Q: The target is a DUF4287 domain-containing protein, with this sequence: MPIRPCSGTVAGRSTRATRPEAPMSPVFSEETHRNLLARIPQCTGREISDWLRAVDDGPSLTRFEEKVSWLRGEHDLSHGYAKAIIHEHDLRRAARKLL

The starting design is an 83-residue minibinder: SPETEEEKKERLFKLASEEIDEVLKRKPEFAGQKEEIKRGVKEAKSPGSLLSNLFQYMQGFGIDDENEVEALIDKILRKFRAQ

Computed backbone of the complex, before any changes:
Amino acid sequence: MPIRPCSGTVAGRSTRATRPEAPMSPVFSEETHRNLLARIPQCTGREISDWLRAVDDGPSLTRFEEKVSWLRGEHDLSHGYAKAIIHEHDLRRAARKLL
Amino acid sequence: SPETEEEKKERLFKLASEEIDEVLKRKPEFAGQKEEIKRGVKEAKSPGSLLSNLFQYMQGFGIDDENEVEALIDKILRKFRAQ
């Protein structure tokens, strides 16, 4: 069994006979986000910087879900990887506003 | 006396919390997300991370587009710096 599958799904927390968890946020935790980003270069064959450039060169969409959908349609990415790429692009835009 | 990083974060959070309230008054269909957004923004470990978390939550829930969130952050920072 491969140790790190390229599914783009988040690793479960504790999985041992647990009670149903509360509804999860549609936003990845910082740890989950970092883990997805770490897998993307090897699972997609492109570095994060190349993915961010692809987003920059793409259409001028302003809604998160539209950007995710566009990226998936152009590159056949899993939902999780596409969300992670768009999130990282958005986070770097926010960082550039902090002077 | 110099403001510590934790004091900066707390002061910034108060401003961000007020702006979140104002957005959700105008967009009441998202009011149910208020406490999750505020908690996620408050969990940030630094002033910079707080603004990044705000960006992530507002866009992730589909409340504001990126131009609107950038304007929101600019407004918060203007108030923070006028302090």

Where do they meet?

A: The binder's third and fourth helices and their connecting loop face a helical stretch of the target, from Ile86 to Leu98, along with the target's Pro26, Val27 and the region from Thr62 to Lys67. All structures and effects on binding here are computed, so they are plausible estimates rather than measurements.

Q: What does replacing the binder's Ser52 with Tyr do?

A: The candidate ranks worse than the start. Ser52, on the third helix, just grazes the target's Leu91 and Ala94. A large ring may not fit there, though the variant has no reliable modelled placement to confirm that.

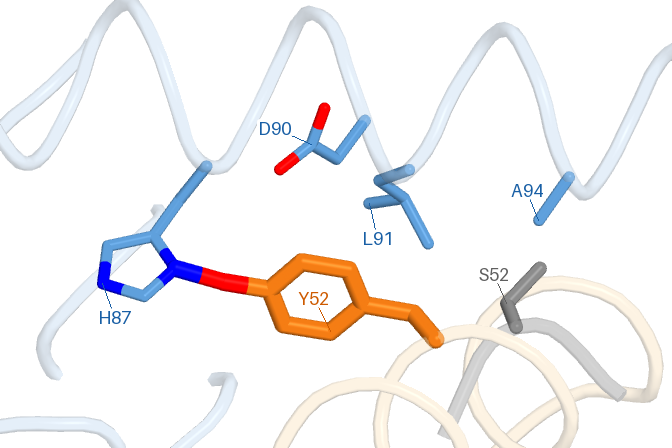
Ser52 to Tyr, with the old side chain gray, the new one orange, and target residues including Leu91 and Ala94 blue. Dashes in these pictures mark polar contacts in a single prediction; the text counts only contacts that most of the models share.

Q: And Phe55 to Lys with Gln59 to Glu, on the same helix?

A: The pair is predicted to bind worse. Phe55 lies against the target's Asp90 and Ala94, and Gln59 hydrogen-bonds to that aspartate. Glutamate might be repelled by it, but the new contacts are uncertain.

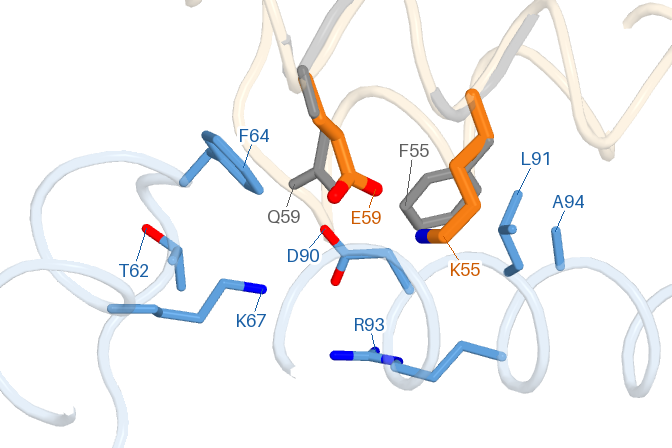
Phe55 to Lys and Gln59 to Glu, overlaid on the earlier pose near target Asp90 and Ala94.

Q: What about Glu70 to Lys, on the fourth helix?

A: It is predicted to destabilize the complex. Glu70 rests against the target's Arg93 and Lys97, forming a salt bridge with the arginine. Lysine cannot be placed with confidence, but it presumably turns attraction into repulsion.

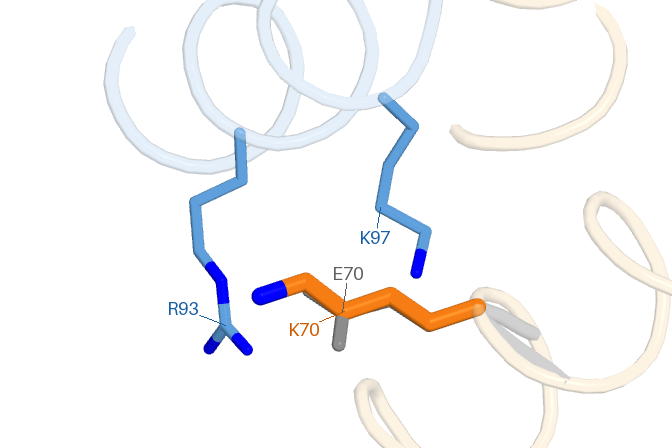
Glu70 to Lys, overlaid on the earlier pose beside target Arg93 and Lys97.

Q: How does Leu51 to Met with Ile63 to His fare?

A: It ranks worse. Leu51, on the third helix, makes a hydrophobic contact with the target's Leu98, while Ile63 in the loop only brushes the target's Arg63. With no dependable arrangement for the variant, the cause is unclear.

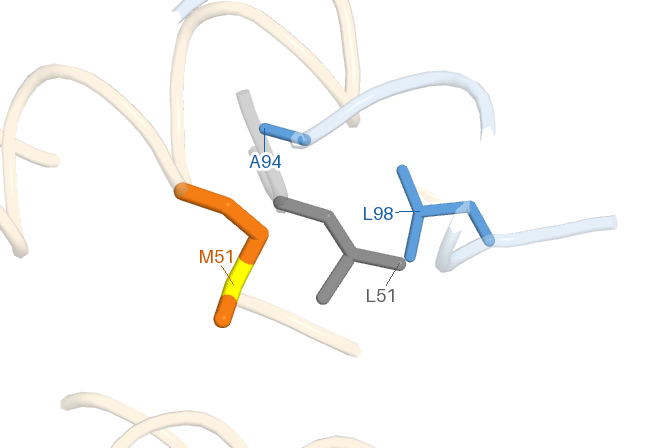
Leu51 to Met, with target Ala94 and Leu98.

Q: Gln56 to Thr together with Tyr57 to Leu?

A: The ranking hardly moves, so the start remains the current lead. On the third helix, threonine keeps glutamine's contact with the target's His87 but loses Val27, which Leu57 also scarcely reaches. A new salt bridge from binder Glu70 to target Lys97 may compensate.

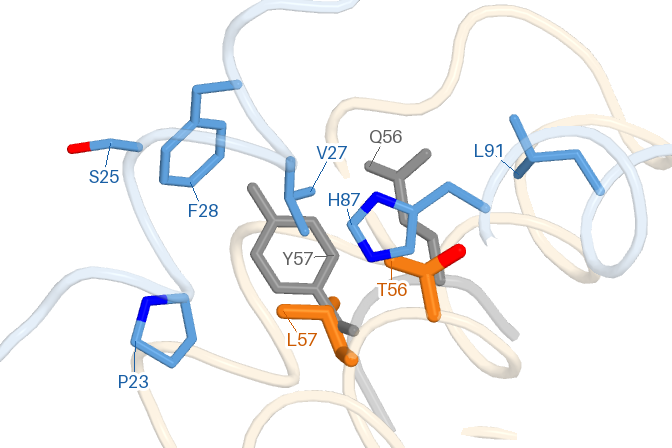
Gln56 to Thr and Tyr57 to Leu, near target Val27 and His87.

Q: What comes of Phe55 to Lys with Glu66 to Asp?

A: This candidate is predicted to bind more weakly. Glu66, on the fourth helix, forms salt bridges with the target's Lys67 and Arg93 and a backbone hydrogen bond with its Thr62. Shorter aspartate may reach those charges poorly, and the Phe55 ring is gone too, but the new geometry is unresolved.

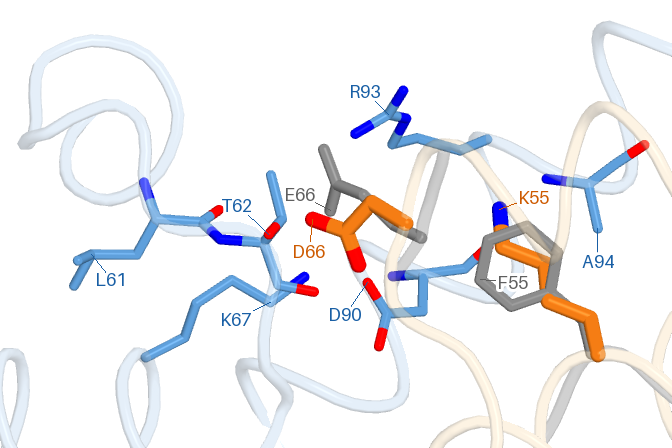
Phe55 to Lys and Glu66 to Asp, overlaid on the earlier pose near target Lys67, Asp90 and Arg93.

Q: And Gln56 to Arg with Asp64 to Met?

A: That ranks better and becomes the current lead. Arginine keeps the contacts with the target's Val27 and His87, reaches its Leu91 and hydrogen-bonds to its Phe28 backbone. In the loop, Asp64 only skims the target's Arg63, and Met64 has no lasting contact. Arginine's reach seems the likelier cause, although both replacements arrive together.

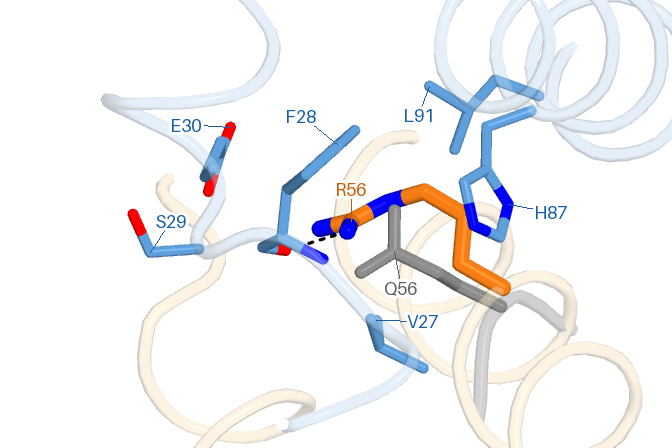
Gln56 to Arg, among target Val27, Phe28, His87 and Leu91.

Q: What does Asp65 to Pro do in the loop?

A: It is predicted to bind far worse. Asp65 hydrogen-bonds to the target's Thr62 and leans on its Arg63. Proline lacks a polar side chain and restricts the backbone, so it may distort the loop, though no trustworthy placement emerges.

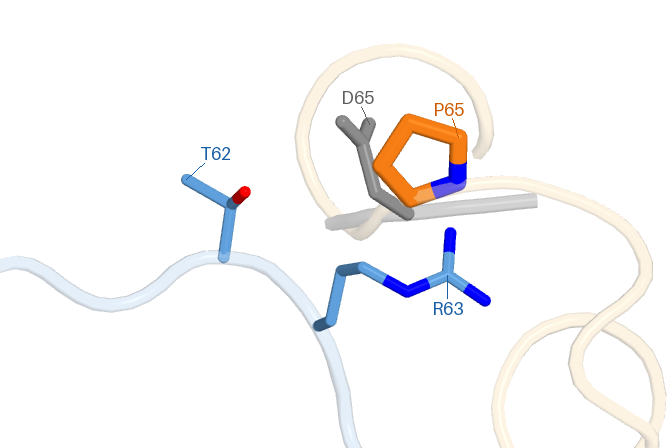
Asp65 to Pro, overlaid on the earlier pose by target Thr62 and Arg63.

Q: How about Pro47 to Ile with Tyr57 to Leu?

A: Predicted binding is about the same, and neither is kept. Isoleucine, on the third helix, meets the target's Leu98 more fully than proline does, while leucine takes over tyrosine's contact with the target's Val27. That hydrophobic contact apparently needs no ring.

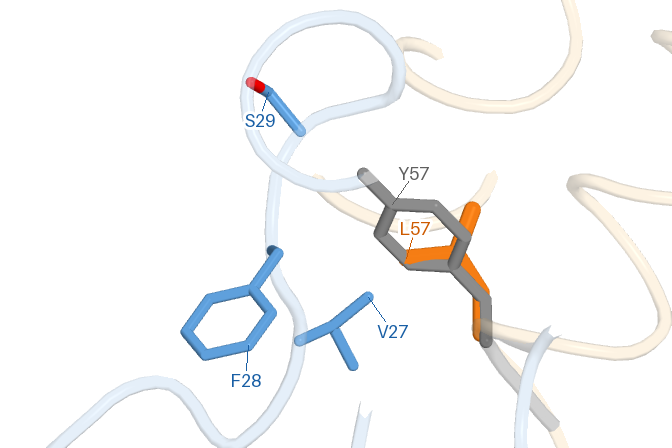
Tyr57 to Leu, beside target Val27, Phe28 and Ser29.

Q: Phe55 to Lys with Gln59 to Asp?

A: This candidate ranks far better and is now the current lead. Lys55 forms a salt bridge with the target's Asp90, where phenylalanine only rests against it. Asp59 trades glutamine's hydrogen bonds to the target's Lys67 and Asp90 for a salt bridge with its Arg63 and a hydrogen bond to its Phe64 backbone.

The binder shifts, losing some contacts, including Arg56's bond to target Phe28. Matching charges plausibly outweigh those losses. Since Lys55 also appears in candidates that rank worse, its value seems to depend on its neighbours.

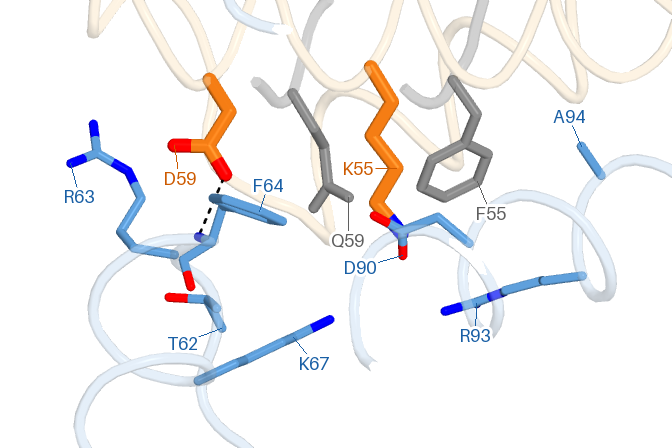
Phe55 to Lys and Gln59 to Asp, with target Arg63, Phe64 and Asp90.

Q: What happens with Asp65 to Leu and Arg81 to Glu?

A: They are predicted to destabilize the complex greatly. Position 65 moves from the target's Thr62 to its Arg63, and position 81, on the fourth helix, loses its hydrogen bond to the target's Lys97 backbone. Binder Glu66 also loses its salt bridge to target Arg93. Either replacement could be responsible.

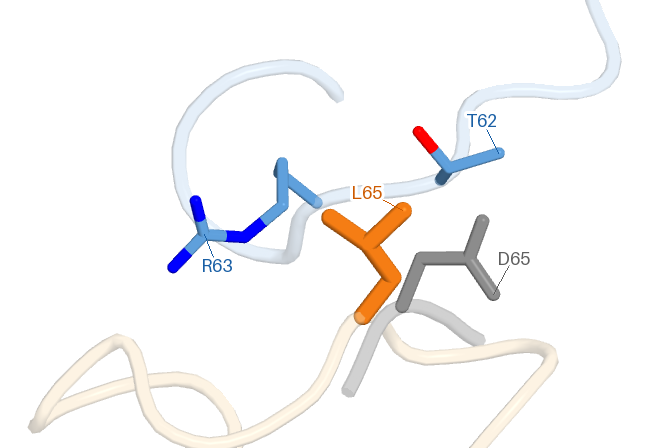
Asp65 to Leu, near target Thr62 and Arg63.

Q: And Ser52 to Val with Asp59 to Glu?

A: The pair ranks about level with the current lead, which stays. Valine adds the target's Asp90 to serine's contact with Leu91, but glutamate loses aspartate's bonds to the target's Arg63 and Phe64. A gain and a loss may be cancelling.

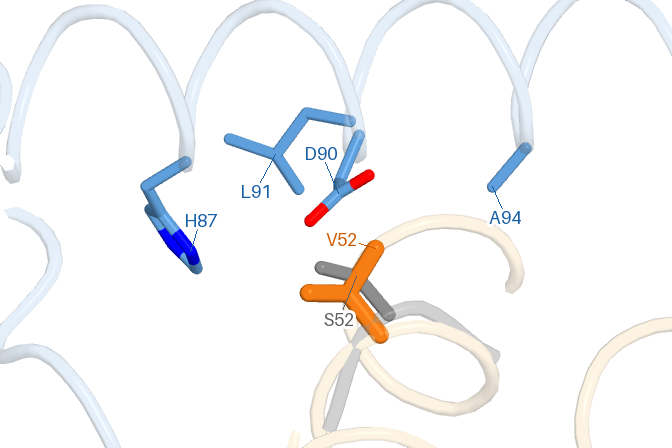
Ser52 to Val, facing target Asp90 and Leu91.

Q: Glu70 to Lys along with Leu77 to Met?

A: That is predicted to bind far more weakly. Glu70 now pairs with both Arg93 and Lys97 of the target, and Leu77, further along the fourth helix, touches that lysine. The variant's placement is uncertain, but charge reversal is the likely problem, since it also ranks worse alone.

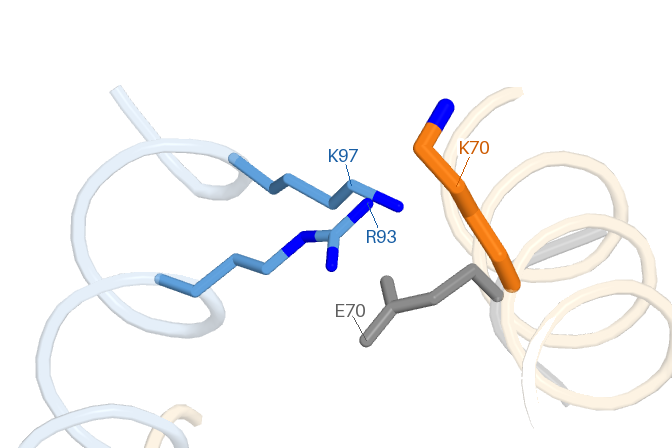
Glu70 to Lys, overlaid on the earlier pose next to target Arg93 and Lys97.

Q: What about Arg56 to Gln alone?

A: It ranks far worse. In the current lead, arginine lies against the target's Val27 and Phe64 and hydrogen-bonds to its His87. Glutamine keeps that packing, adds the target's Pro26 and bonds to its Asp90 instead. This isolates a preference for arginine over glutamine, though the contacts hardly explain its size.

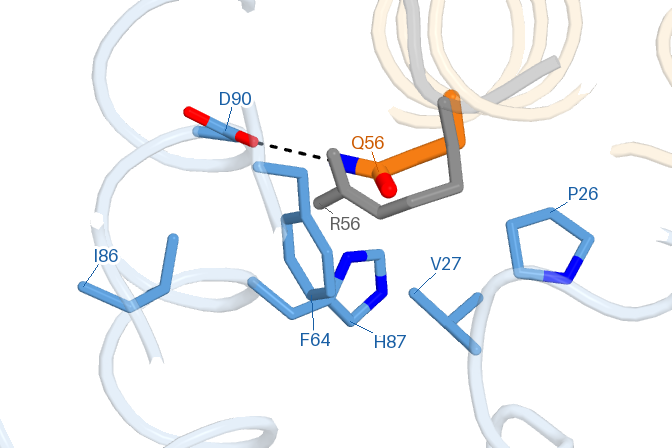
Arg56 to Gln, among target Val27, Phe64, His87 and Asp90.

Q: How does Ser1 to Gly with Asp59 to Gln compare?

A: It is predicted to bind far worse. Position 1, at the binder's tip, has no stable target contact either way. Gln59 bonds to the target's Thr62 backbone but gives up the links to its Arg63 and Phe64, which probably accounts for the drop.

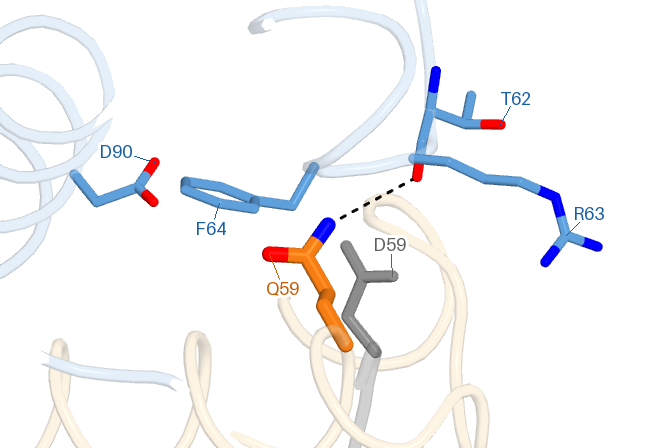
Asp59 to Gln, with target Thr62, Arg63 and Phe64.

Q: And Ser52 to Val by itself?

A: This candidate is predicted to bind more tightly and becomes the current lead. Valine touches the target's Asp90 as well as Leu91, apparently filling space that serine leaves, without tyrosine's bulk. That suggests Glu59 masks the benefit in the earlier pairing.

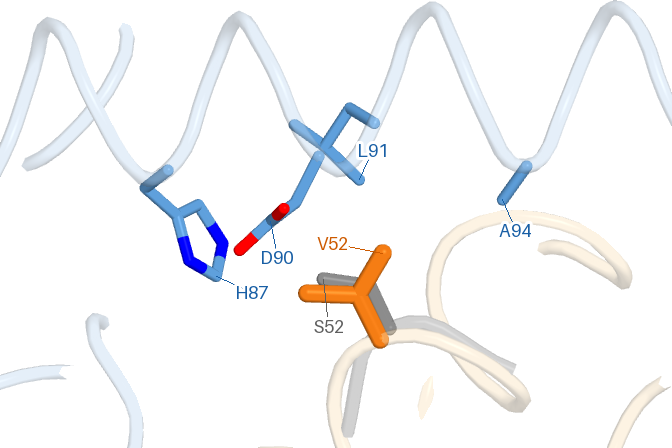
Ser52 to Val, near target His87, Asp90, Leu91 and Ala94.

Q: What does Leu12 to Met do, on the first helix?

A: The ranking is essentially unchanged, so leucine stays. Both side chains only graze the target's Leu98, suggesting a peripheral position.

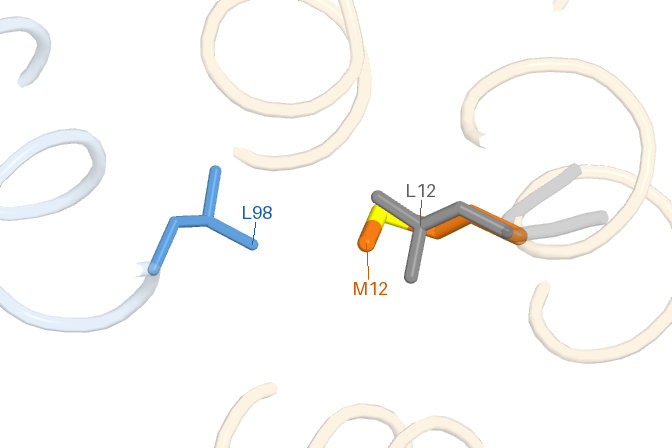
Leu12 to Met, with target Leu98.

Q: Arg56 to Tyr?

A: It is predicted to bind about equally well, and arginine is retained. Arg56 here contacts the target's Pro26 and Phe64 and forms a salt bridge with its Asp90. Tyrosine hydrogen-bonds to that aspartate and also covers the target's Val27 and His87. Broader packing may make up for the missing charge.

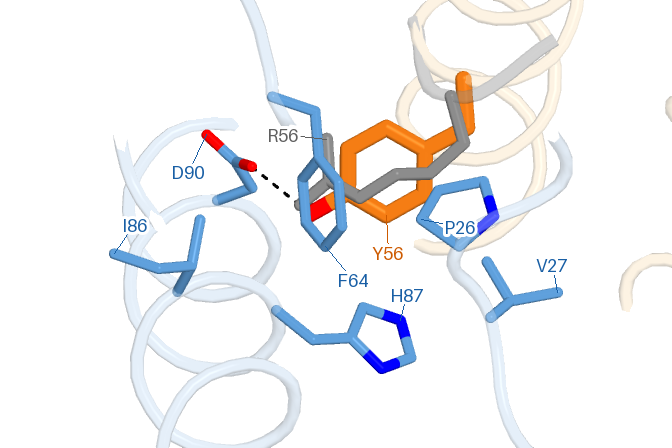
Arg56 to Tyr, among target Pro26, Val27, Phe64, His87 and Asp90.

Q: And Pro47 to Ile with Val52 to Gly?

A: The candidate ranks far worse. Pro47 sits against the target's Leu98, and Val52 against its Asp90 and Leu91. The new arrangement is unresolved, but Ile47 is tolerated in an earlier pairing, so suspicion falls on glycine, which removes packing and tends to loosen helices.

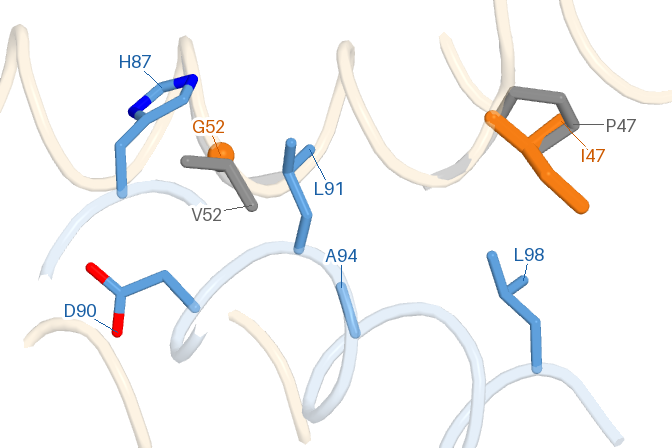
Pro47 to Ile and Val52 to Gly, overlaid on the earlier pose near target Asp90, Leu91 and Leu98.

Q: Which design ranks best overall?

A: The one carrying Ser52 to Val, Phe55 to Lys, Gln56 to Arg, Gln59 to Asp and Asp64 to Met. It ranks far better than the start, with a confidently predicted interface: SPETEEEKKERLFKLASEEIDEVLKRKPEFAGQKEEIKRGVKEAKSPGSLLVNLKRYMDGFGIMDENEVEALIDKILRKFRAQ

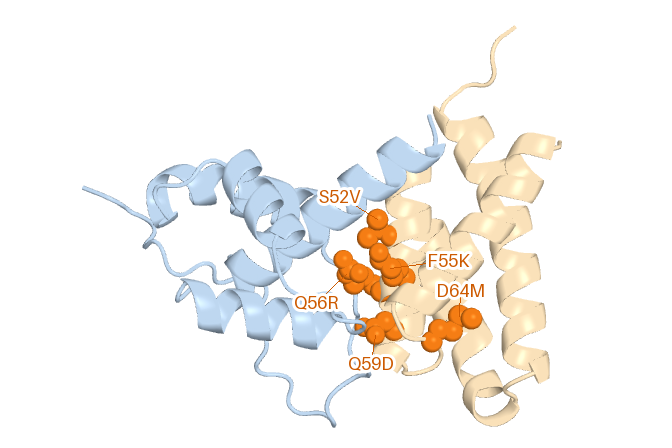
The whole final complex, with the target pale blue, the binder pale orange and side chains that differ from the start as orange spheres.

Q: So what does this target want from a binder?

A: On the binder's third helix, the predictions favor compact, hydrophobic valine at 52 against target Leu91, and Lys55 together with Asp59, facing target Asp90 and Arg63 respectively. Position 56 suits a large side chain that can both pack and hydrogen-bond, such as arginine or tyrosine. They also favor keeping Leu51 against target Leu98, Asp65 beside target Thr62, Glu66 and Glu70 facing the target's Lys67, Arg93 and Lys97, and Arg81 by that last residue's backbone, although the evidence for 51, 66 and 81 comes only from paired replacements.

They disfavor tyrosine and probably glycine at 52, glutamine at 56, proline at 65 and lysine at 70. At 59, both glutamine and glutamate appear poorer than aspartate, so length seems to matter there as well as charge.